Changing a minibinder for a bacterial cAMP-binding domain, one mutant at a time

Our target is the cAMP-binding domain of CRP or a regulatory subunit of cAMP-dependent protein kinases, from Bacteroidota, possibly one domain of a longer protein.

Target sequence: MKELYDHICKFIDLNDAEFEAVASYFERVSLRKKDIIYRAGDKTLDHYFVINGCMHMYFINDRGAEQTIQFAIKDWWITDYLAFQHKTVSEFYIQAVEPSDVLRISGPKQEELLKRFPQMETYFRTIYQIAYGAALMRMKYIFDYSKEEIYFKFRDAFPDFVQSVPQYLVATFLGLSPEYVSKLRRKSTS

Starting binder, the first reference: MTLEEIRAEFESMTPDELVDEFLELLARVFNNITRESIKLFSAAFQVIQERIARGEMDEWFRRRR

Computed backbone of the complex, before any changes:
């Protein structure tokens, strides 16, 4: 729980007693590699904070391939925000890429937490703004840049993600084949 | 710079410049979470949302459907 406290305190002021109450709304979940914490169509979609490891969100395309649309590493949140906000089922899967520990909170519990601790509204509003920014970034990268430019621009802007997330997931997130990204990396590491 | 000065700078930018700056601030938050980096990012987000509401970003989004 200290990981969440440290993260929240980068955004807002929250004392120890307040955080102990906030922490009581969360459940810690340990996941093995490839464990699925949310399956498309499940009735209960939660909001997840990554303590360690790597999580990704994906859909299965018409050819049966997994298409990653988002990932999260230590100190980042992940969920289908449209489905979470509207309390609907999601078409996406949320899965551990490697052994991971996460905290989860349900929509109703998050709403209750926000009523009890209004300062947490600023925290989650900022988290949602960041999620919007990530989606906007992906759109700009895919539509504005050449295939050769996309990988290197992402690597330069987000070095921790490139180091922490398996290369094939970075590739599919950016709309590139894993083989193509591997080729680009060999050219840059001469 | 004051928050008002920062927001005025964002308001003066073209849509392309503003999105580029916003994404730079996003990367800064991802790489180093501080009260300052969050403040700058959130200010840019607010200006983008206000300009979207005023229709000033329509062409930027239209090009990317």
């Amino acid at each position: 729980m200290k990981e969440l406290y440290d993260h929240i305190c980068k955004f807002i002021d929250l004392n120890d007693a307040e955080f102990e109450a906030v922490a009581s709304y969360f459940e810690r979940v340990s996941l093995r590699k490839k464990d699925i914490i949310y399956r498309a169509g499940d009735k209960t979609l939660d909001h997840y904070f990554v303590i360690n490891g790597c999580m990704h969100m994906y859909f299965i395309n018409d050819r049966g391939a997994e298409q990653t649309i988002q990932f999260a590493i230590k100190d980042w949140w992940i969920t289908d925000y449209l489905a979470f906000q509207h309390k609907t089922v999601s078409e996406f899967y949320i899965q551990a890429v490697e052994p991971s520990d996460v905290l989860r909170i349900s929509g109703p519990k998050q709403e209750e937490l926000l009523k009890r601790f209004p300062q947490m509204e600023t925290y989650f509003r900022t988290i949602y703004q960041i999620a919007y920014g990530a989606a906007l970034m992906r759109m700009k990268y895919i539509f504005d840049y050449s295939k050769e430019e996309i990988y290197f621009k992402f690597r330069d802007a987000f070095p921790d993600f490139v180091q922490s997330v398996p290369q094939y997931l970075v590739a599919t997130f950016l709309g590139l084949s894993p083989e193509y990204v591997s080729k680009l990396r060999r050219k840059s590491t001469s | 710079m004051t928050l008002e000065e920062i927001r005025a700078e964002f308001e003066s930018m073209t849509p392309d410049e503003l999105v580029d700056e916003f994404l730079e601030l996003l990367a800064r938050v991802f790489n180093n979470i501080t009260r300052e980096s969050i403040k700058l990012f959130s200010a840019a987000f607010q200006v983008i949302q206000e300009r979207i509401a005023r229709g000033e970003m329509d062409e930027w989004f239209r090009r990317r459907r």

All the structures here, and every gain or loss in binding, are computer predictions; none has been measured.

1. When you put Arg35Ile into the binder, predicted affinity for the target falls sharply. Arg35 sits on helix 3 of the binder. In the reference its side chain hydrogen-bonds to the backbone of the target's Cys9, Lys10 and Ile12, lies against Phe11 and Ile12, and forms a salt bridge with Asp13. For the mutant, the model settles on no reliable placement, so there are no new contacts to read. The likely reason is that isoleucine, being uncharged and greasy, can replace neither the salt bridge nor the hydrogen bonds. The reference stays as it was.

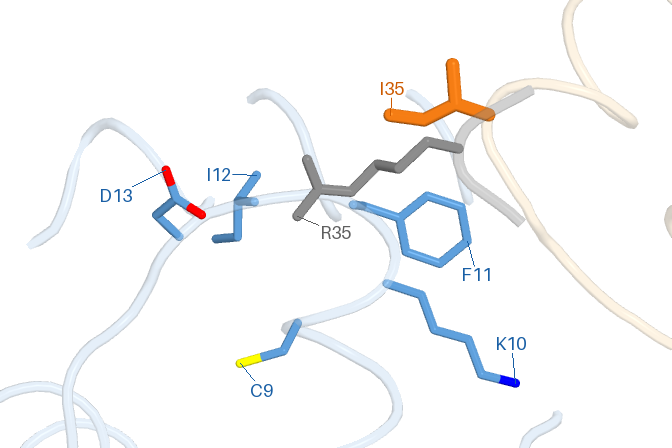
Arg35Ile in close-up, with the old side chain in gray, the new one in orange, and the target's Cys9, Lys10, Phe11, Ile12 and Asp13 in blue. Each close-up shows one of several predicted models, with close polar atoms joined by dashes; the text counts only contacts that most of the models share.

2. The next mutant carries three changes: Arg35Tyr, Ile38Val and Arg64Val. Its predicted affinity stands far below that of the running best. Arg35 has the contacts we have just seen. Ile38, also on helix 3, rests on the target's Phe11, while Arg64 on helix 4 touches Met139 and Phe143 and pairs with Asp144. Again the model gives no dependable pose. Two positive charges that face target acids are gone, which probably hurts, but we can't divide the loss among the three changes. The reference is unchanged.

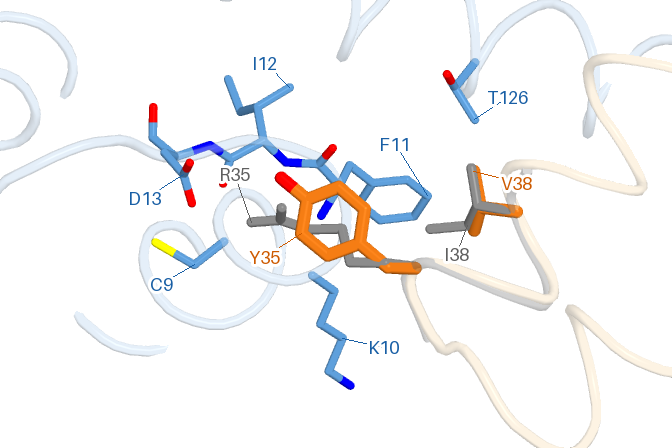
Arg35Tyr and Ile38Val in close-up, with the target's Cys9, Lys10, Phe11, Ile12, Asp13 and Thr126.

3. With Arg35Gly, Phe41Asn and Phe61Tyr together, the modelled binder holds the target much less firmly. Glycine has no side chain with which to reach Asp13 or the backbone around it. Phe41, on helix 3, sits against the target's Gln129 and Ile130; Phe61, on helix 4, sits against Leu136 and Met139. No trustworthy pose comes back, so the new contacts are unknown. Losing the arginine's charge is a plausible cause, though asparagine also takes a large greasy surface away from Ile130. The reference carries on as before.

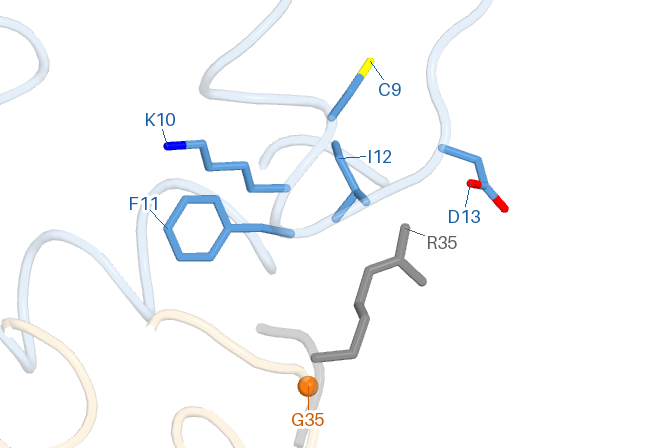
Arg35Gly in close-up, with the target's Cys9, Lys10, Phe11, Ile12 and Asp13.

4. The likely effect of Ile33Tyr, a single change, is that binding gets weaker. Ile33 lies in the loop between helices 2 and 3, where it touches the target's Lys10, Phe11 and Trp76. Tyrosine keeps Lys10 and Phe11 but loses Trp76, while Phe22 of the binder picks up Tyr132. Perhaps the bulkier, partly polar ring suits this spot less well than a compact greasy side chain. The reference stays.

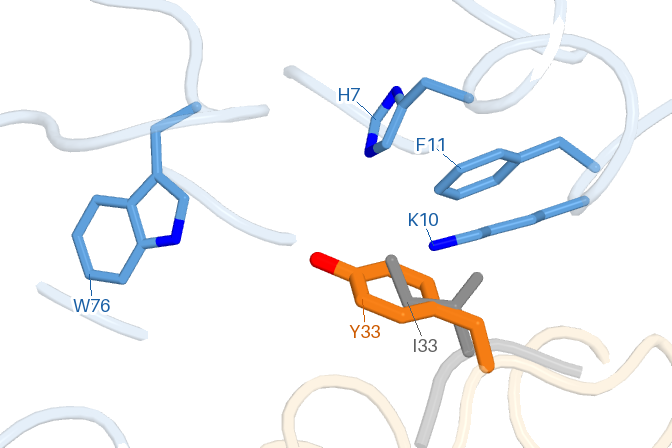
Ile33Tyr in close-up, with the target's His7, Lys10, Phe11 and Trp76.

5. When you put Ile33Asp into the binder, predicted affinity for the target falls a long way. Aspartate does gain a salt bridge with the target's Lys10, but its contacts with Phe11 and Trp76 disappear. The neighbouring Arg35 suffers too, losing its hydrogen bond to the backbone of Lys10 and its contacts with Phe11 and Ile12. On the other side of the ledger, Leu26 gains Met137. It seems that one new charge pair doesn't repay the greasy contact given up. We keep the reference.

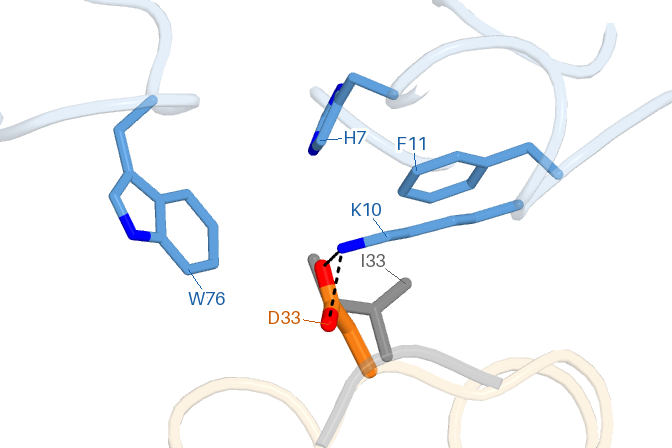
Ile33Asp in close-up, with the target's His7, Lys10, Phe11 and Trp76.

6. Now two changes, Phe30Thr and Arg35Asn. Predicted affinity after them stands below that of the running best. Phe30, on helix 2, touches the target's Trp76, Ile130, Phe158 and Phe161; threonine keeps only Trp76 and Phe158. Asn35 makes no lasting contact with the target at all. Elsewhere the binder gains Phe22 on Tyr132, Leu26 on Phe158, and a hydrogen bond from Gln49 to Tyr132. Both new side chains are probably too small to cover what the old ones covered, but the pair can't be separated. The reference doesn't move.

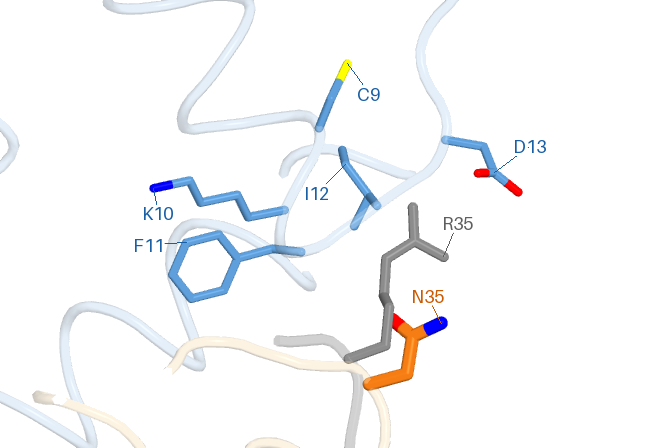
Arg35Asn in close-up, with the target's Cys9, Lys10, Phe11, Ile12 and Asp13.

7. With Ile52Glu, on its own, the binder is predicted to hold the target more firmly. Residue 52 is on helix 3, and before and after the change it only grazes the target's Tyr132. Phe22 gains a contact with Tyr132, and Ala27 loses one with Ala157. Those small shifts don't really explain the gain. One possibility is that a charged side chain is simply more at ease than a greasy one where the target is so lightly engaged. This mutant becomes the reference.

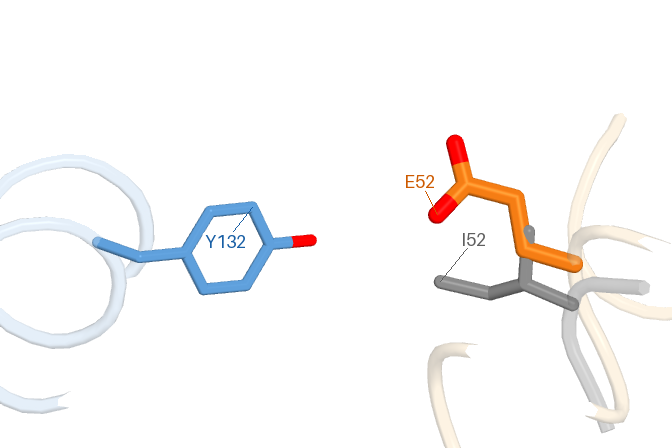
Ile52Glu in close-up, with the target's Tyr132.

8. On that new reference we try Ile33Glu with Arg63Tyr. The likely effect is that binding gets much weaker. Glutamate at 33 forms a salt bridge with the target's Lys10 but gives up Phe11. Arg63, on helix 4, had only a glancing contact with Phe143, and tyrosine has no steady one. Arg35 loses its hydrogen bond to the backbone of Phe11, Val19 loses Leu136, and Phe22 loses Tyr132; Leu26 gains Met137, and Arg35 and Ile38 gain Lys10. As with aspartate, an acid beside Phe11 looks like a poor exchange, though Arg63Tyr may contribute. The reference stays put.

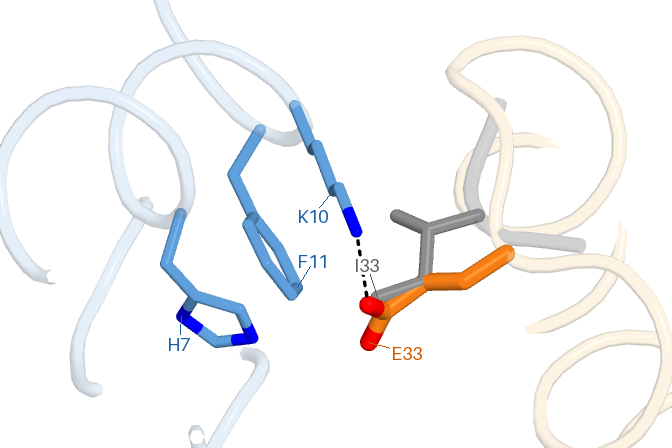
Ile33Glu in close-up, with the target's His7, Lys10 and Phe11.

9. When you put Leu23Ile, Phe30Tyr and Ile33Leu into the binder, predicted affinity for the target rises. All three replacements keep much of the old character. Ile23, on helix 2, still touches the target's Met137 and Lys140, and Leu33 still touches Lys10 and Phe11. Tyr30 keeps Trp76 and Phe158, gains Ile130 and loses Phe161. Val29 also gains Ile130, while Arg35 drops its hydrogen bond to the backbone of Phe11. Keeping greasy or aromatic surface at these places probably helps, but no single change can claim the gain. This is the new reference.

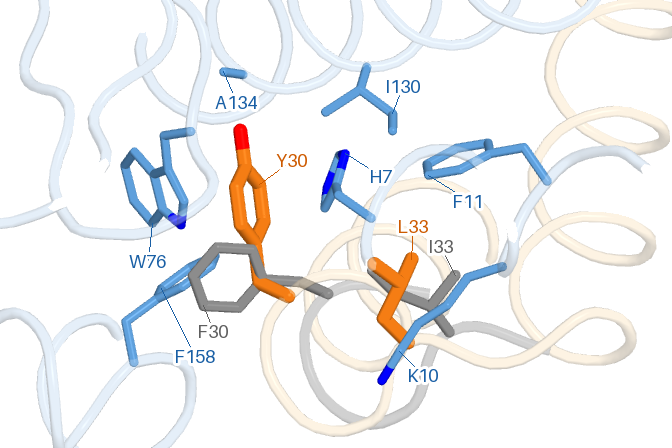
Phe30Tyr and Ile33Leu in close-up, with the target's His7, Lys10, Phe11, Trp76, Ile130, Ala134 and Phe158.

10. Next come Asp20Gln and Ile38Trp. Predicted affinity after these changes stands far below that of the running best. Asp20, on helix 2, forms a salt bridge with the target's Lys140, and Ile38 sits against Phe11. The model finds no convincing pose for the mutant. Glutamine has no charge to offer Lys140, and tryptophan may be too large for the space isoleucine fills; either could be to blame, or both. The reference is kept.

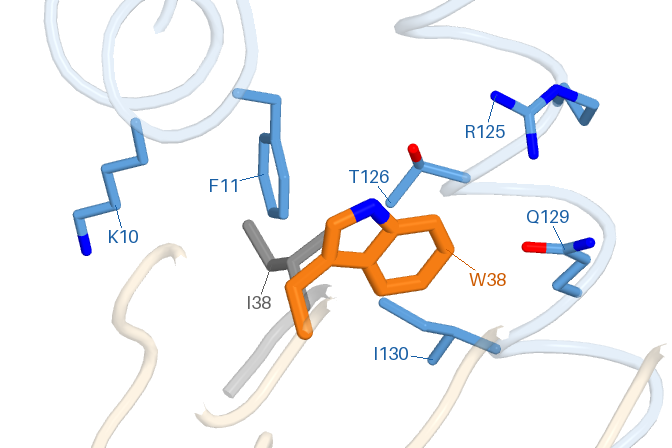
Ile38Trp in close-up, with the target's Lys10, Phe11, Arg125, Thr126, Gln129 and Ile130.

11. With Leu40Ala, the binder is predicted to hold the target about as firmly as before. Residue 40 is on helix 3, and neither leucine nor alanine makes a steady contact with the target. A smaller side chain there removes nothing from the interface, which fits the flat result. With no gain to bank, the reference remains.

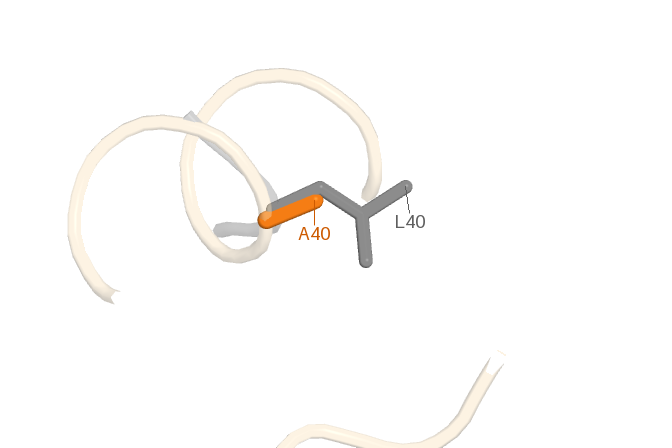
Leu40Ala in close-up, with no target residue close enough to be drawn.

12. For Phe45Tyr together with Arg65Gln, the likely effect is that binding gets stronger. Residue 45, on helix 3, touches the target's Gln129 and Tyr132 both before and after. Gln65, near the binder's end, now brushes Phe143, where arginine had no steady contact. Tyrosine keeps the aromatic ring and adds a polar group, which may suit these partly polar neighbours, but the contacts hardly change and the two changes came together. The mutant becomes the reference.

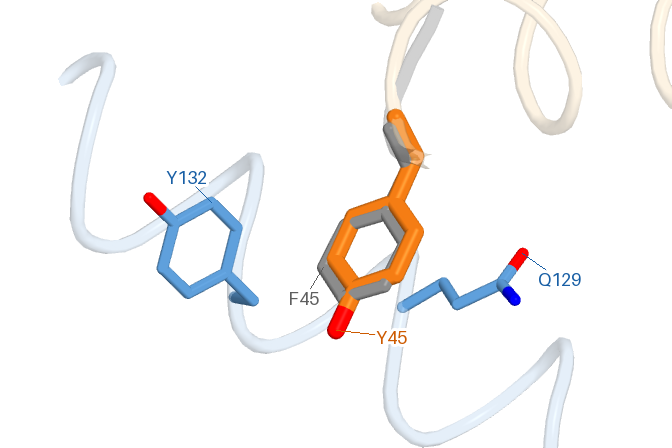
Phe45Tyr in close-up, with the target's Gln129 and Tyr132.

13. When you put Asn31His, Tyr45His and Arg64Lys into the binder, predicted affinity for the target falls heavily. Asn31, on helix 2, hydrogen-bonds through its side chain to the backbone of the target's Ala157; histidine has no steady contact. His45 still touches Gln129 and Tyr132, and Lys64 keeps Met139, Phe143 and the salt bridge with Asp144. Val29 loses Ile130. The clearest loss is the hydrogen bond at 31, a likely part of the story but not an isolated one. The reference holds its place.

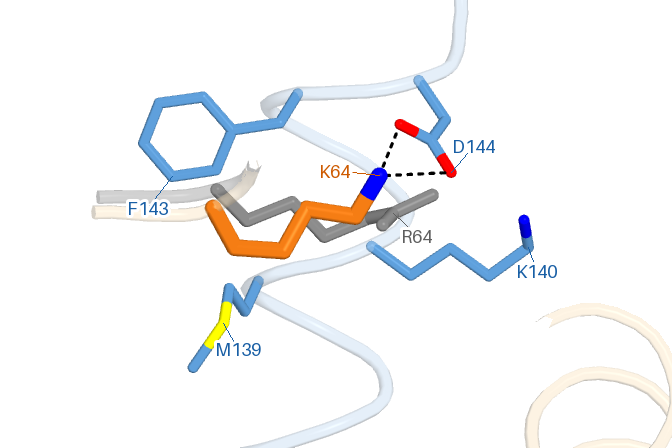
Arg64Lys in close-up, with the target's Met139, Lys140, Phe143 and Asp144.

14. Three more changes: Ile23Tyr, Phe41Val and Ile48Tyr. Predicted affinity stands far below that of the running best. Ile23 touches the target's Met137 and Lys140, Phe41 touches Gln129 and Ile130, and Ile48 on helix 3 merely skims Tyr132. No pose can be relied on here. Valine offers less surface than phenylalanine, and tyrosine at 23 is much bulkier than isoleucine, so size is a reasonable suspect. The reference is untouched.

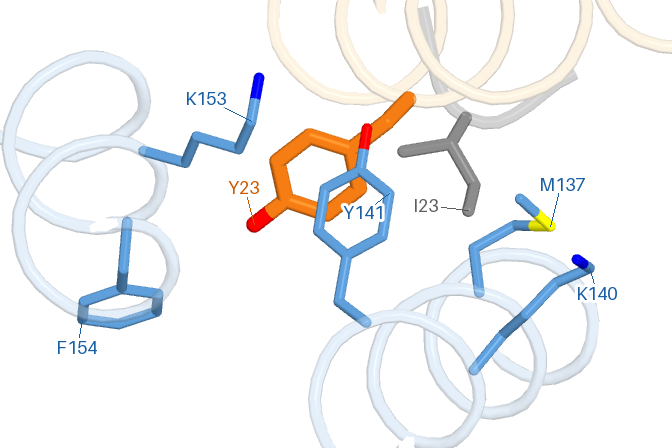
Ile23Tyr in close-up, with the target's Met137, Lys140, Tyr141, Lys153 and Phe154.

15. With Leu26Ile alone, the modelled binder holds the target far less firmly. Leu26, on helix 2, touches the target's Ile130, Gly133 and Phe158; isoleucine keeps only Gly133. Tyr30 loses Phe161, and Arg35 loses both its contact with Phe11 and its hydrogen bond to the backbone of Lys10. Ile38 gains Lys10. The two side chains are equally greasy, so their different branching probably matters. The reference survives.

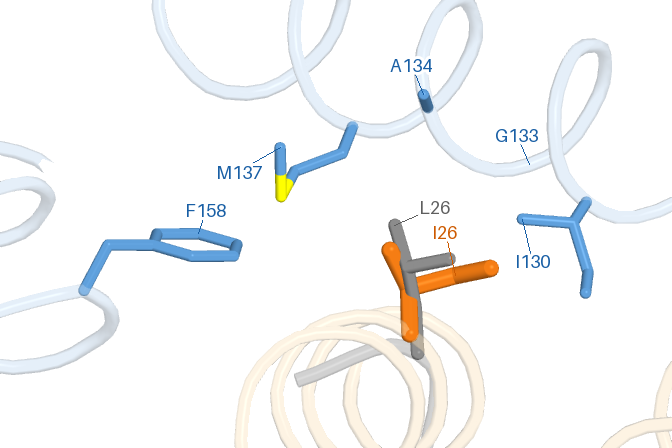
Leu26Ile in close-up, with the target's Ile130, Gly133, Ala134, Met137 and Phe158.

16. Finally, take Ala27Tyr, Leu33Gln and Phe41Tyr. The likely effect is that binding gets weaker, even though contacts are added. Tyr27, on helix 2, hydrogen-bonds to the target's Tyr141 and touches Ala157 as well as Phe158. Gln33 bonds to His7 and keeps Lys10 and Phe11. Tyr41 hydrogen-bonds to the backbone of Gln129 and Gly133. Leu26 gains Met137, while Tyr30 loses Phe161. The contacts don't account for the drop; burying more polar groups may carry a cost. The reference stands.

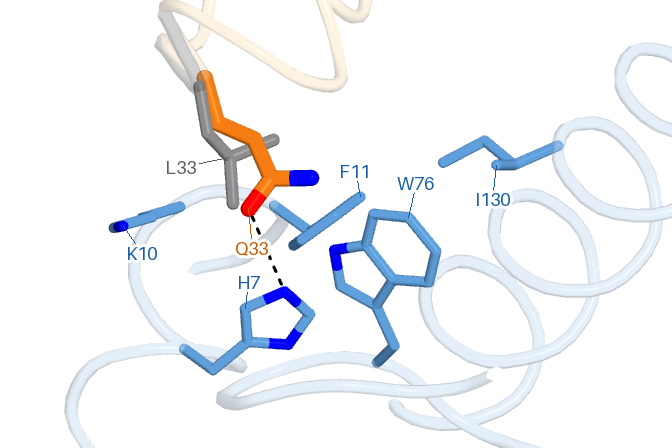
Leu33Gln in close-up, with the target's His7, Lys10, Phe11, Trp76 and Ile130.

So the best design overall is the mutant from paragraph 12. It carries Leu23Ile, Phe30Tyr, Ile33Leu, Phe45Tyr, Ile52Glu and Arg65Gln, and its predicted binding is far stronger than the starting binder's.

Final binder: MTLEEIRAEFESMTPDELVDEFIELLARVYNNLTRESIKLFSAAYQVIQEREARGEMDEWFRRRQ

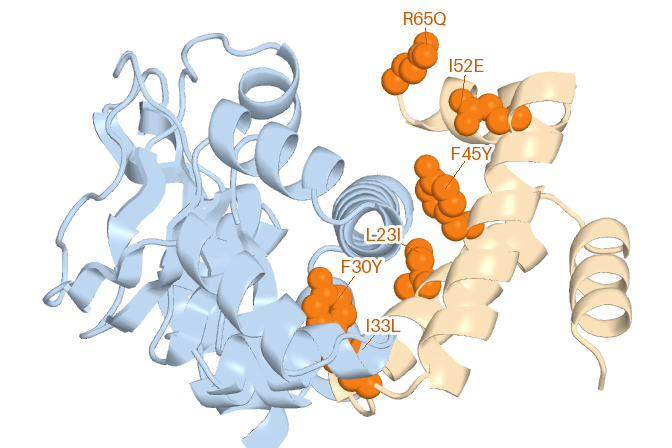
The whole final complex, with the target in pale blue, the binder in pale orange, and the side chains that differ from the start as orange spheres.

What does this target want from a binder? The predictions favor arginine at 35, reaching Asp13 and the backbone around Lys10. Isoleucine alone fails there, and tyrosine, glycine and asparagine all sit in weaker mutants. At 33 they favor a compact greasy side chain beside Phe11: tyrosine and aspartate each lose on their own, and glutamate and glutamine lose in company. Position 26 wants leucine, not even isoleucine. Position 30 appears to want an aromatic ring among Trp76, Ile130 and Phe158, and 45 accepts tyrosine, though both lessons come from combined changes. More tentatively, keep Asp20 for Lys140, Asn31 for the backbone of Ala157, isoleucine at 23 and 38, and phenylalanine at 41, since their replacements were tested only in groups. At the edge, glutamate at 52 is favored, and 40 tolerates alanine. Above all, avoid trading greasy contact near Phe11 for a new charge, and don't assume that more hydrogen bonds mean stronger predicted binding.